# Fitting a minibinder to the sheet and helices of ATP synthase epsilon

The starting design was a 64-residue, three-helix minibinder set against the ATP synthase epsilon chain. Its first helix lay along the target's helical C-terminal region, its third crossed the target's beta sheet, and its second touched both.

Target sequence: MPLMTLKVLLPFEIFAVEENVSRIVVETPEGSFGLLPRRLDCVAALVPGILSFQSETQGEVFLALDAGVLVKTGQTVVISARRAIRGEDLSRLHEAVEQQFLTLDTQEIAMRATMARLESGFMRRFASLHDRRS

Starting binder: MKEEMRKIIEDFIEENKGIDTELFAVEAVEFYHKLQREVGLEGDEEFNRALREVVLEIMEELAQ

Structure prediction before any mutation:
């Protein structure tokens, strides 16, 4: 039975590499998002929250993640997040998310405003790229 | 295709220097899913695979 490999990356750092992972749960704008080994390849945006994974050797493990992205390719799941916290205690991880990651971020506000101005250009370039193939 | 996708993403990253690249990546992925629904790319696996590969390459480069 093929299991997953989970890699969690931060800027300039490999935060974690976990093998023999049977289940991963992350938080997305649409709610909790579960990954199993047989799930199709995907890309997802992540919001600040708790990542959980099930490992054959460690059981259920929790991490706190800030905003980031996830890519699943085959049995490999790679996450790139702004920040991550490893911890022993779920309540402390929830506290870290609430206090450190969910605080209003001036950088995030500025970025959303910039993306709103550029959205039509970005979408036109991707749609044009697709149309040239089709 | 991947080269052109990468340039599109890199151009938007460059326009947002001074903003955390992971925040830009989050917004770009959200736009990507919006585009998939609006343009009907959900069944275009070749396009989707190329995008996943480009996003992954950028993620790994940021970790270095």
């Amino acid at each position: 039975m093929p299991l997953m490999t989970l890699k969690v990356l931060l800027p300039f750092e490999i935060f974690a590499v976990e093998e023999n992972v049977s289940r991963i749960v992350v938080e997305t704008p649409e709610g909790s998002f579960g990954l199993l080994p047989r799930r199709l390849d995907c890309v997802a945006a992540l919001v600040p929250g708790i990542l959980s994974f099930q490992s054959e050797t460690q059981g259920e493990v929790f991490l706190a993640l800030d905003a980031g992205v996830l890519v699943k390719t085959g049995q490999t799941v790679v996450i790139s997040a702004r920040r991550a916290i490893r911890g022993e205690d779920l309540s402390r991880l929830h506290e870290a998310v609430e206090q450190q990651f969910l605080t209003l971020d001036t950088q995030e506000i500025a970025m959303r405003a910039t993306m709103a101005r550029l959205e039509s250009g970005f979408m036109r370039r991707f749609a044009s790229l697709h149309d040239r193939r089709s | 295709m991947k080269e052109e996708m990468r340039k599109i993403i890199e151009d938007f990253i460059e326009e947002n220097k001074g903003i955390d690249t992971e925040l830009f990546a989050v917004e770009a992925v959200e736009f990507y899913h919006k585009l998939q629904r609006e343009v009907g790319l959900e069944g275009d696996e070749e396009f989707n695979r190329a995008l996943r590969e480009v996003v992954l390459e950028i993620m790994e480069e940021l970790a270095q």

Binder residues I8, I9 and F12 gathered around the target's F122 and F126, while V29, V55 and M59 covered a nonpolar stretch of sheet around target V43, V69 and V71. All structures here were computed, and the effects on binding are estimates that no experiment has tested. Each mutant was compared with the parent sequence, meaning the best design at that point.

## The middle helix and the edges of the sheet

With H33Y built into the binder, the target was predicted to find it an essentially unchanged partner. H33 had only grazed target V43, whereas tyrosine rested against it and hydrogen-bonded to its backbone. The closer contact brought no clear benefit, and H33 stayed.

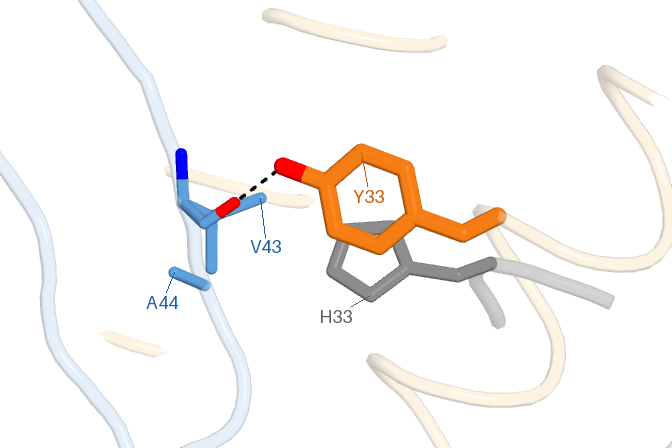
H33Y beside target V43 and A44, with the old side chain in gray, the new one in orange and target residues in blue. Each close-up shows one of several predicted models, with close polar atoms joined by dashes; the discussion ignores those that don't recur across predictions.

Given E46D/A63W, the binder was expected to bind worse. E46 had formed a salt bridge with target R133, and A63 had touched target L9 while pairing its backbone with F12 and E13. The mutant could not be placed reliably, so neither the shorter acid nor the bulky ring could be singled out.

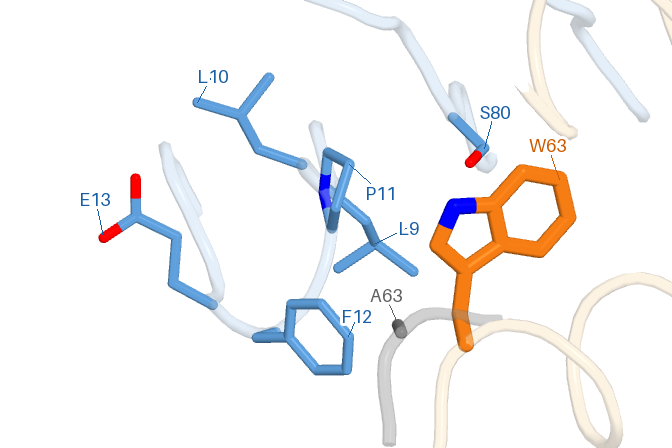
A63W with target L9, L10, P11, F12, E13 and S80.

In silico, the V26A mutant's affinity improved over the parent sequence. Valine had pressed on target A67 and G68, while alanine only brushed A45, G68 and V69. A smaller side chain may have let the middle helix settle against the sheet, and binder V55 did gain contact with target V69. V26A was carried forward.

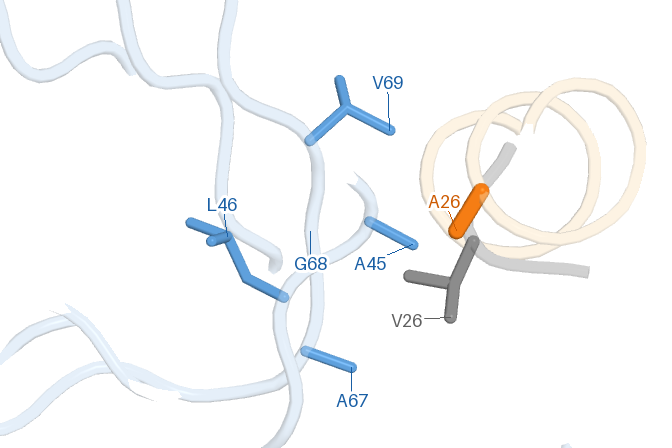
V26A with target A45, L46, A67, G68 and V69.

K34Y made the binder a far looser predicted partner. Lysine had lain against target M123 and formed a salt bridge with E119. No dependable pose emerged for the mutant, so it is only a guess that a rigid ring fitted poorly where a flexible chain had been.

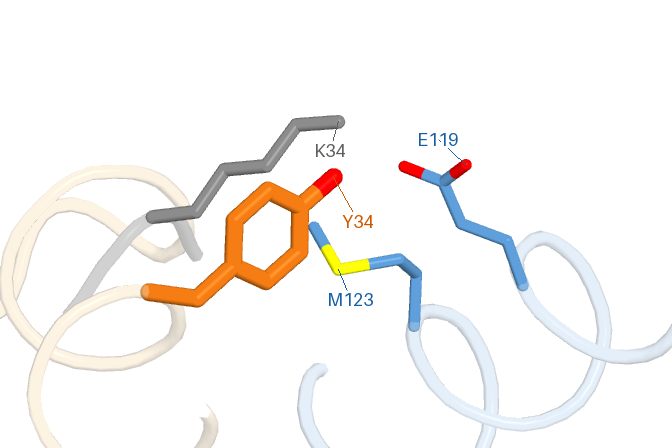
K34Y laid onto the earlier design's pose, beside target E119 and M123.

With E30Y/L62W, the binder was predicted to hold the target less well. Binder E30 had rested on target P29 and A45, which tyrosine hardly reached. W62 simply kept leucine's backbone hydrogen bond to target F12. Neither ring found new packing, though the cost could not be assigned to either.

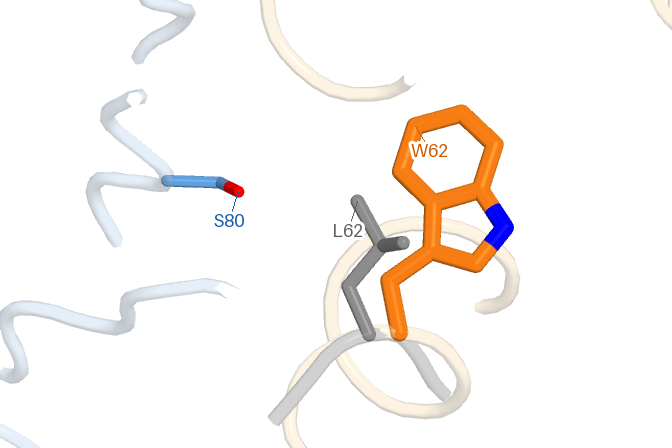
L62W near target S80.

## Around target R82 and the aromatic patch

The computed affinity of the E22I/L51F mutant rose far above that of the parent sequence. Isoleucine kept glutamate's contacts with target P11, A81 and R82 and added G68. F51 retained leucine's contact with target V43 and also reached F126, spanning the sheet and the helical region. Better nonpolar packing at either site could explain the gain, and both substitutions were kept.

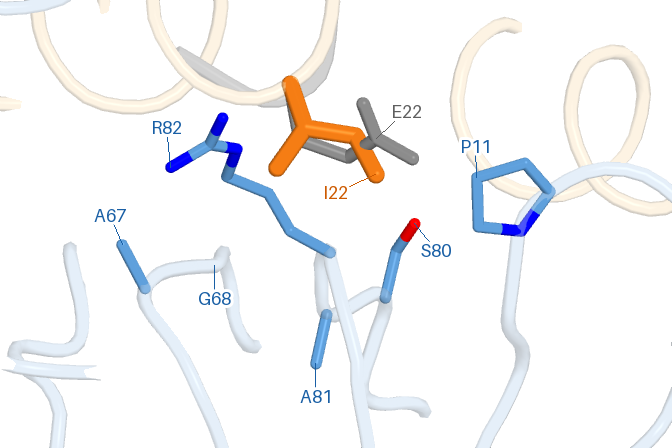
E22I among target P11, A67, G68, S80, A81 and R82.

F51Y left the target with an about equally tight partner in the model. Tyrosine touched target V43 and F126 just as phenylalanine had, suggesting that the ring did the work and the hydroxyl added little. The parent sequence retained F51.

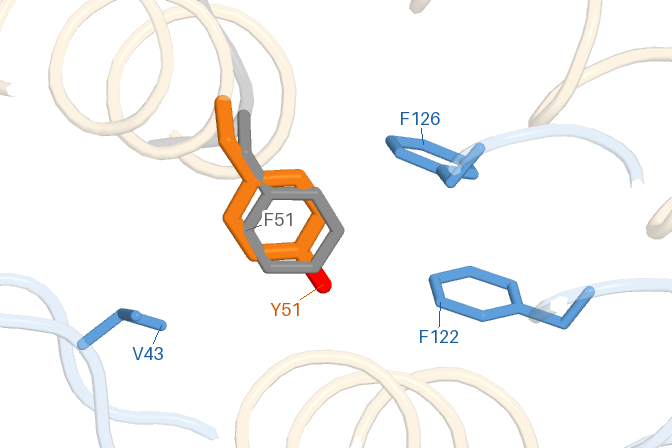
F51Y with target V43, F122 and F126.

A binder carrying D20Q/L62F was expected to bind more weakly. D20 had made a salt bridge with target R82, and neutral glutamine gave this up and lay against M111. F62 preserved the backbone bond to target F12. The lost charge pair was a plausible cause, but so was again having a ring at position 62.

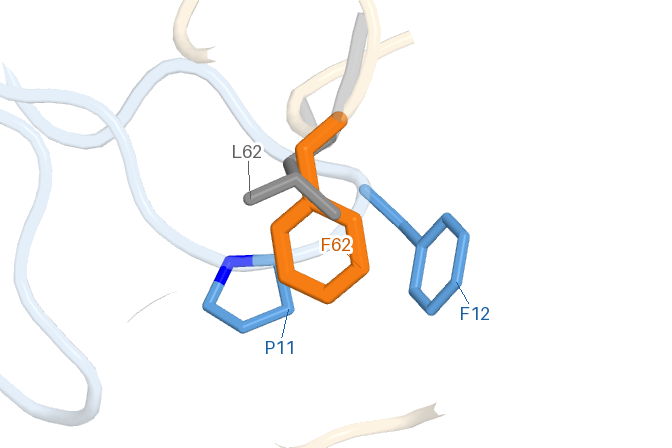
L62F beside target P11 and F12.

For F31I, modeled affinity was on par with the parent sequence. Phenylalanine had covered target M115, E119 and F122, and isoleucine let go of M115 only. A smaller hydrophobic side chain apparently sufficed, but it was not adopted.

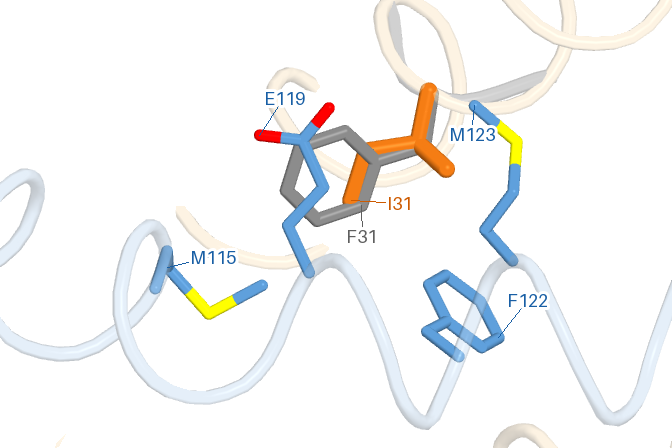
F31I facing target M115, E119, F122 and M123.

Introducing I22N/M59F gave the target a much looser predicted partner. Asparagine hydrogen-bonded to target S80 and the backbone of A81 but lost isoleucine's packing on P11 and G68. F59 kept target V69 and S80 while losing methionine's reach to V71, V78 and I79. A polar group at 22, an awkward ring at 59, or both may have been responsible.

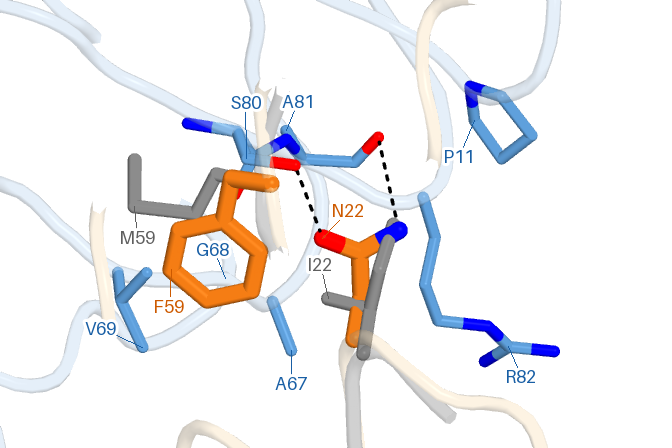
I22N/M59F with target residues including P11, G68, V69, S80, A81 and R82.

## The first loop and the faces of the middle helix

Given G18H/I19Y, the binder was predicted to bind much as before. G18's backbone hydrogen bond to target Q107 gave way to a glancing touch from histidine. At 19, tyrosine kept target M111 and exchanged A110 for Q107. The loop seemed to trade comparable contacts, and the parent sequence stood.

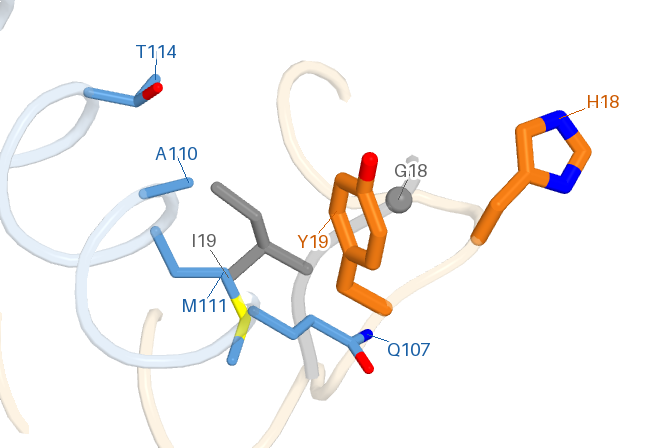
G18H/I19Y beside target Q107, A110, M111 and T114.

In silico, V29F/F31Y sent affinity far below that of the parent sequence. V29 had nestled against target V43, A44 and A45, but phenylalanine reached only V43. Y31 held no lasting contact where F31 had covered target M115, E119 and F122. Extra bulk may have unseated the middle helix, although neither substitution was tried alone.

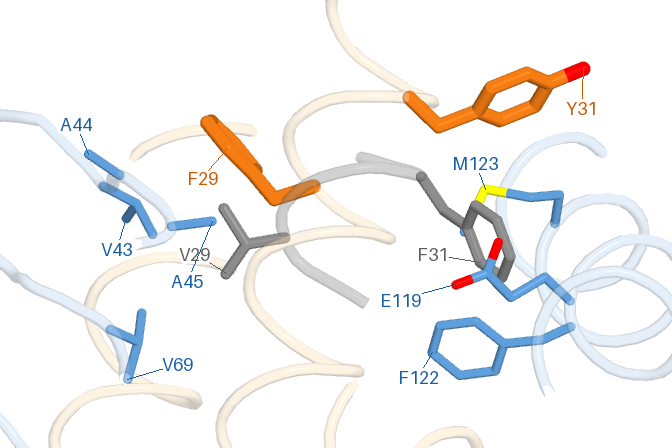
V29F/F31Y with target V43, A44, A45, V69, E119, F122 and M123.

With D11F/A63S, the target was expected to find the binder neither tighter nor looser. F11 replaced aspartate's salt bridge to target R125 with packing on the same arginine, perhaps an even exchange. Serine, nearly as small as alanine, preserved the contact with target L9 and the backbone bond to E13. Neither was kept.

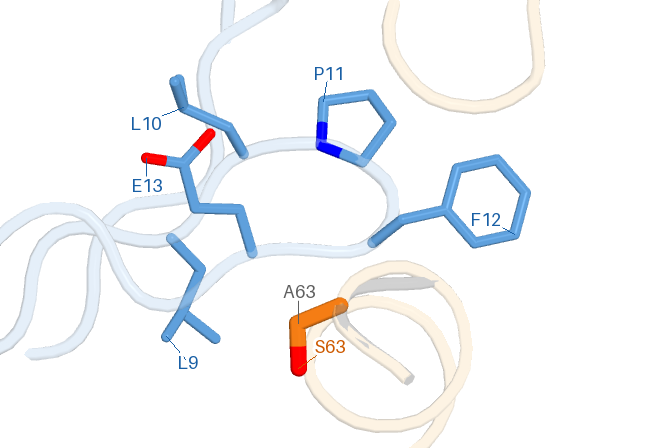
A63S with target L9, L10, P11, F12 and E13.

Once given F24V/A25L, the binder was predicted to bind better. F24 had lain on target M111 and M115, while valine made no consistent contact. Next door, leucine packed against target V69, which alanine had scarcely reached. Filling that space over the sheet may have helped, as might removing the ring, and the pair entered the parent sequence together.

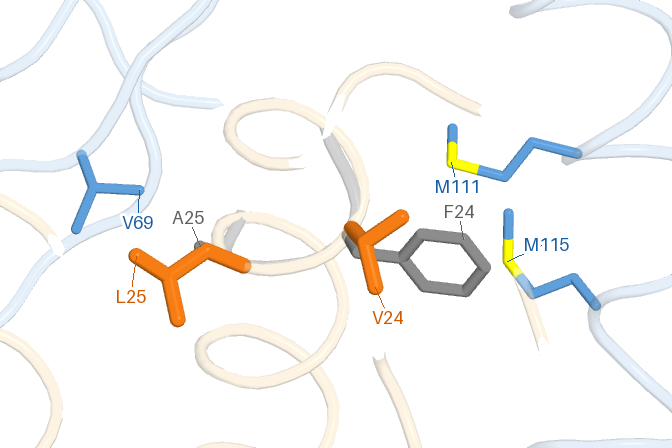
F24V/A25L with target V69, M111 and M115.

## Along the target's helices and across its sheet

The K34R/F47H mutant roughly matched the parent sequence in computed affinity. Arginine reproduced lysine's salt bridge with target E119 and its contact with M123. Histidine kept phenylalanine's contacts with target F126, L129 and H130, adding a hydrogen bond to the F126 backbone. Both appeared to fill the old roles, and neither was carried forward.

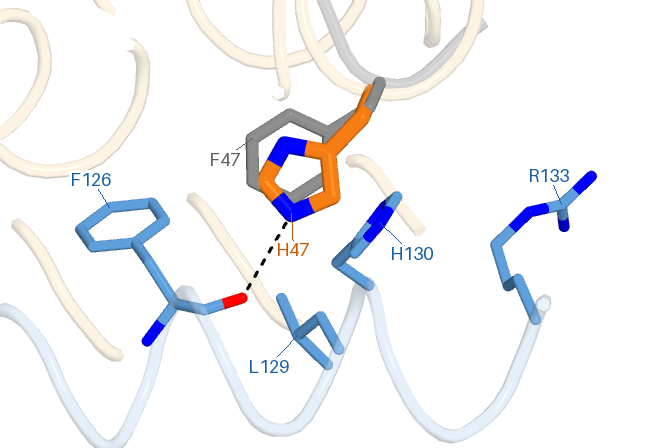
F47H among target F126, L129, H130 and R133.

V29I produced a partner of about the same predicted strength. Isoleucine sat on target V43, A44 and A45 like valine and extended to V69. The site seemed to have room for an extra carbon without rewarding it, so valine remained.

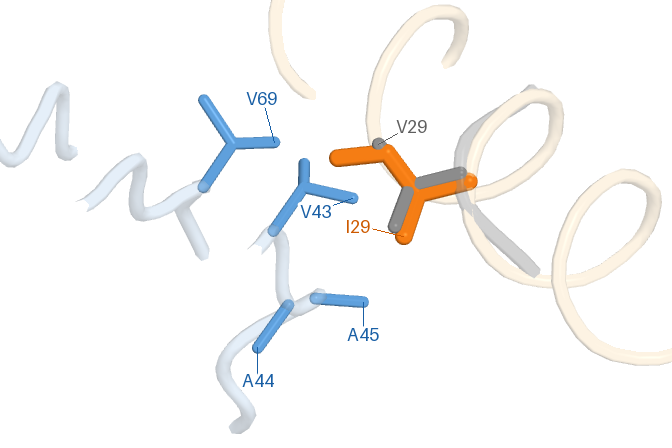
V29I over target V43, A44, A45 and V69.

With I19L/D44P, the binder was expected to bind no differently. Leucine kept the contact with target M111 and added M115. Proline still touched target H130 but lost aspartate's hydrogen bond to it and the salt bridge with R133. These changes may have been minor or may have offset each other, and the parent sequence was retained.

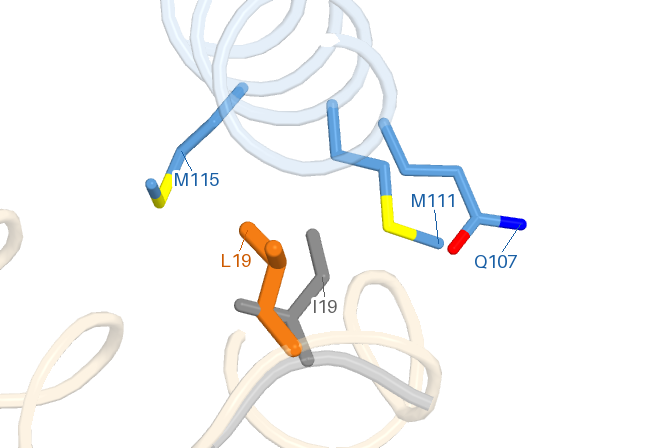
I19L near target Q107, M111 and M115.

The modeled affinity of M59A was level with the parent sequence. Methionine had spread across target V69, V71, V78, I79 and S80, while alanine merely skimmed L9 and S80. The contacts did not explain why so much packing was dispensable. M59 stayed.

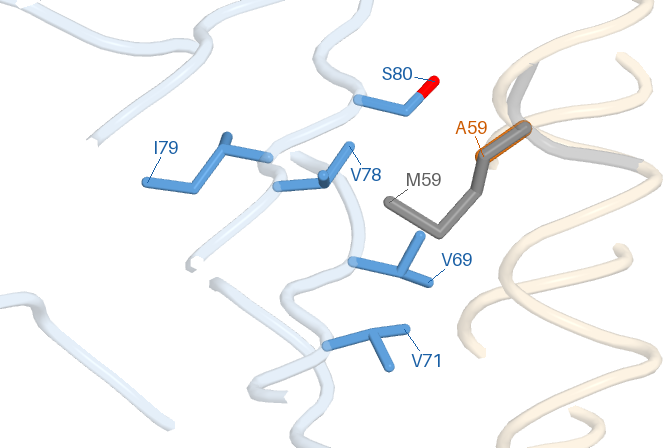
M59A with target V69, V71, V78, I79 and S80.

Engineering in E30Y/F31V left the target with a similar partner, by prediction. Binder E30 had touched target A45 and sat near the target's own E30; tyrosine removed that like-charge pairing but found no stable contact. Valine kept F31's contacts with target E119 and F122 and swapped M115 for M123. Binder K34 also lost its salt bridge, and the substitutions were not adopted.

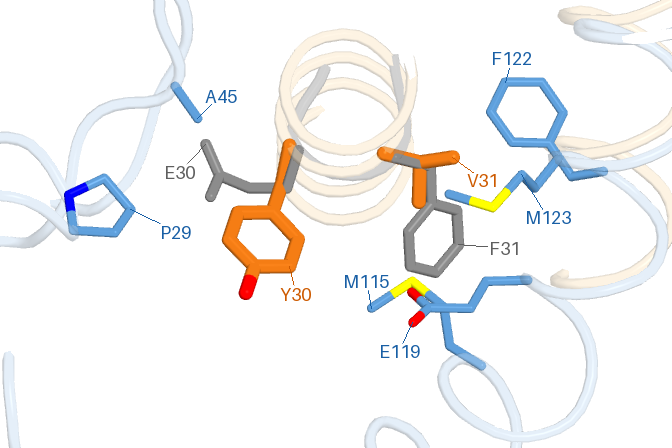
E30Y/F31V with target P29, A45, M115, E119, F122 and M123.

## The whole interface

The best design combined E22I/F24V/A25L/V26A/L51F. It had a confidently modeled interface and was predicted to bind far better than the start.

Final binder: MKEEMRKIIEDFIEENKGIDTILVLAEAVEFYHKLQREVGLEGDEEFNRAFREVVLEIMEELAQ

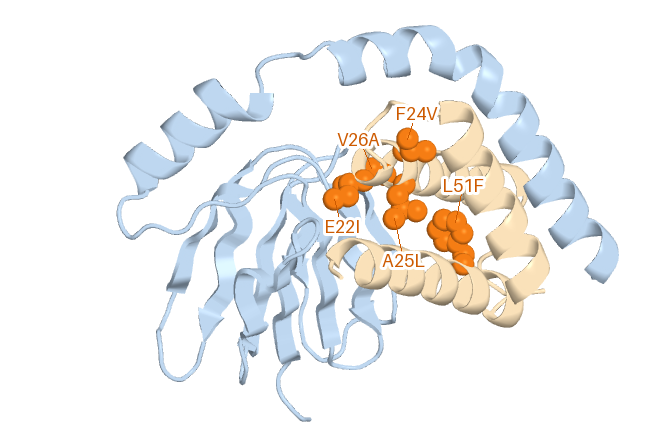
The final complex, with the target in pale blue, the binder in pale orange and side chains that differ from the start as orange spheres.

The predictions favored a nonpolar middle helix sized to the target's sheet, with isoleucine at binder position 22, leucine at 25 alongside valine at 24, a small alanine at 26, and valine or isoleucine at 29. They also favored phenylalanine or tyrosine at 51, bridging target V43 and F126. Only V26A was isolated as a gain, since the other gains came in pairs.

Around this core, the favored design kept binder I8, I9 and F12 on the target's aromatic patch and D20 beside target R82. Position 34 accepted lysine or arginine, while 31 and 59 tolerated smaller nonpolar residues. The predictions argued against tyrosine at 34 and, less certainly because these came in pairs, against asparagine at 22, losing the charge at 20, tyrosine at 31, and large rings at 29, 59, 62 or 63.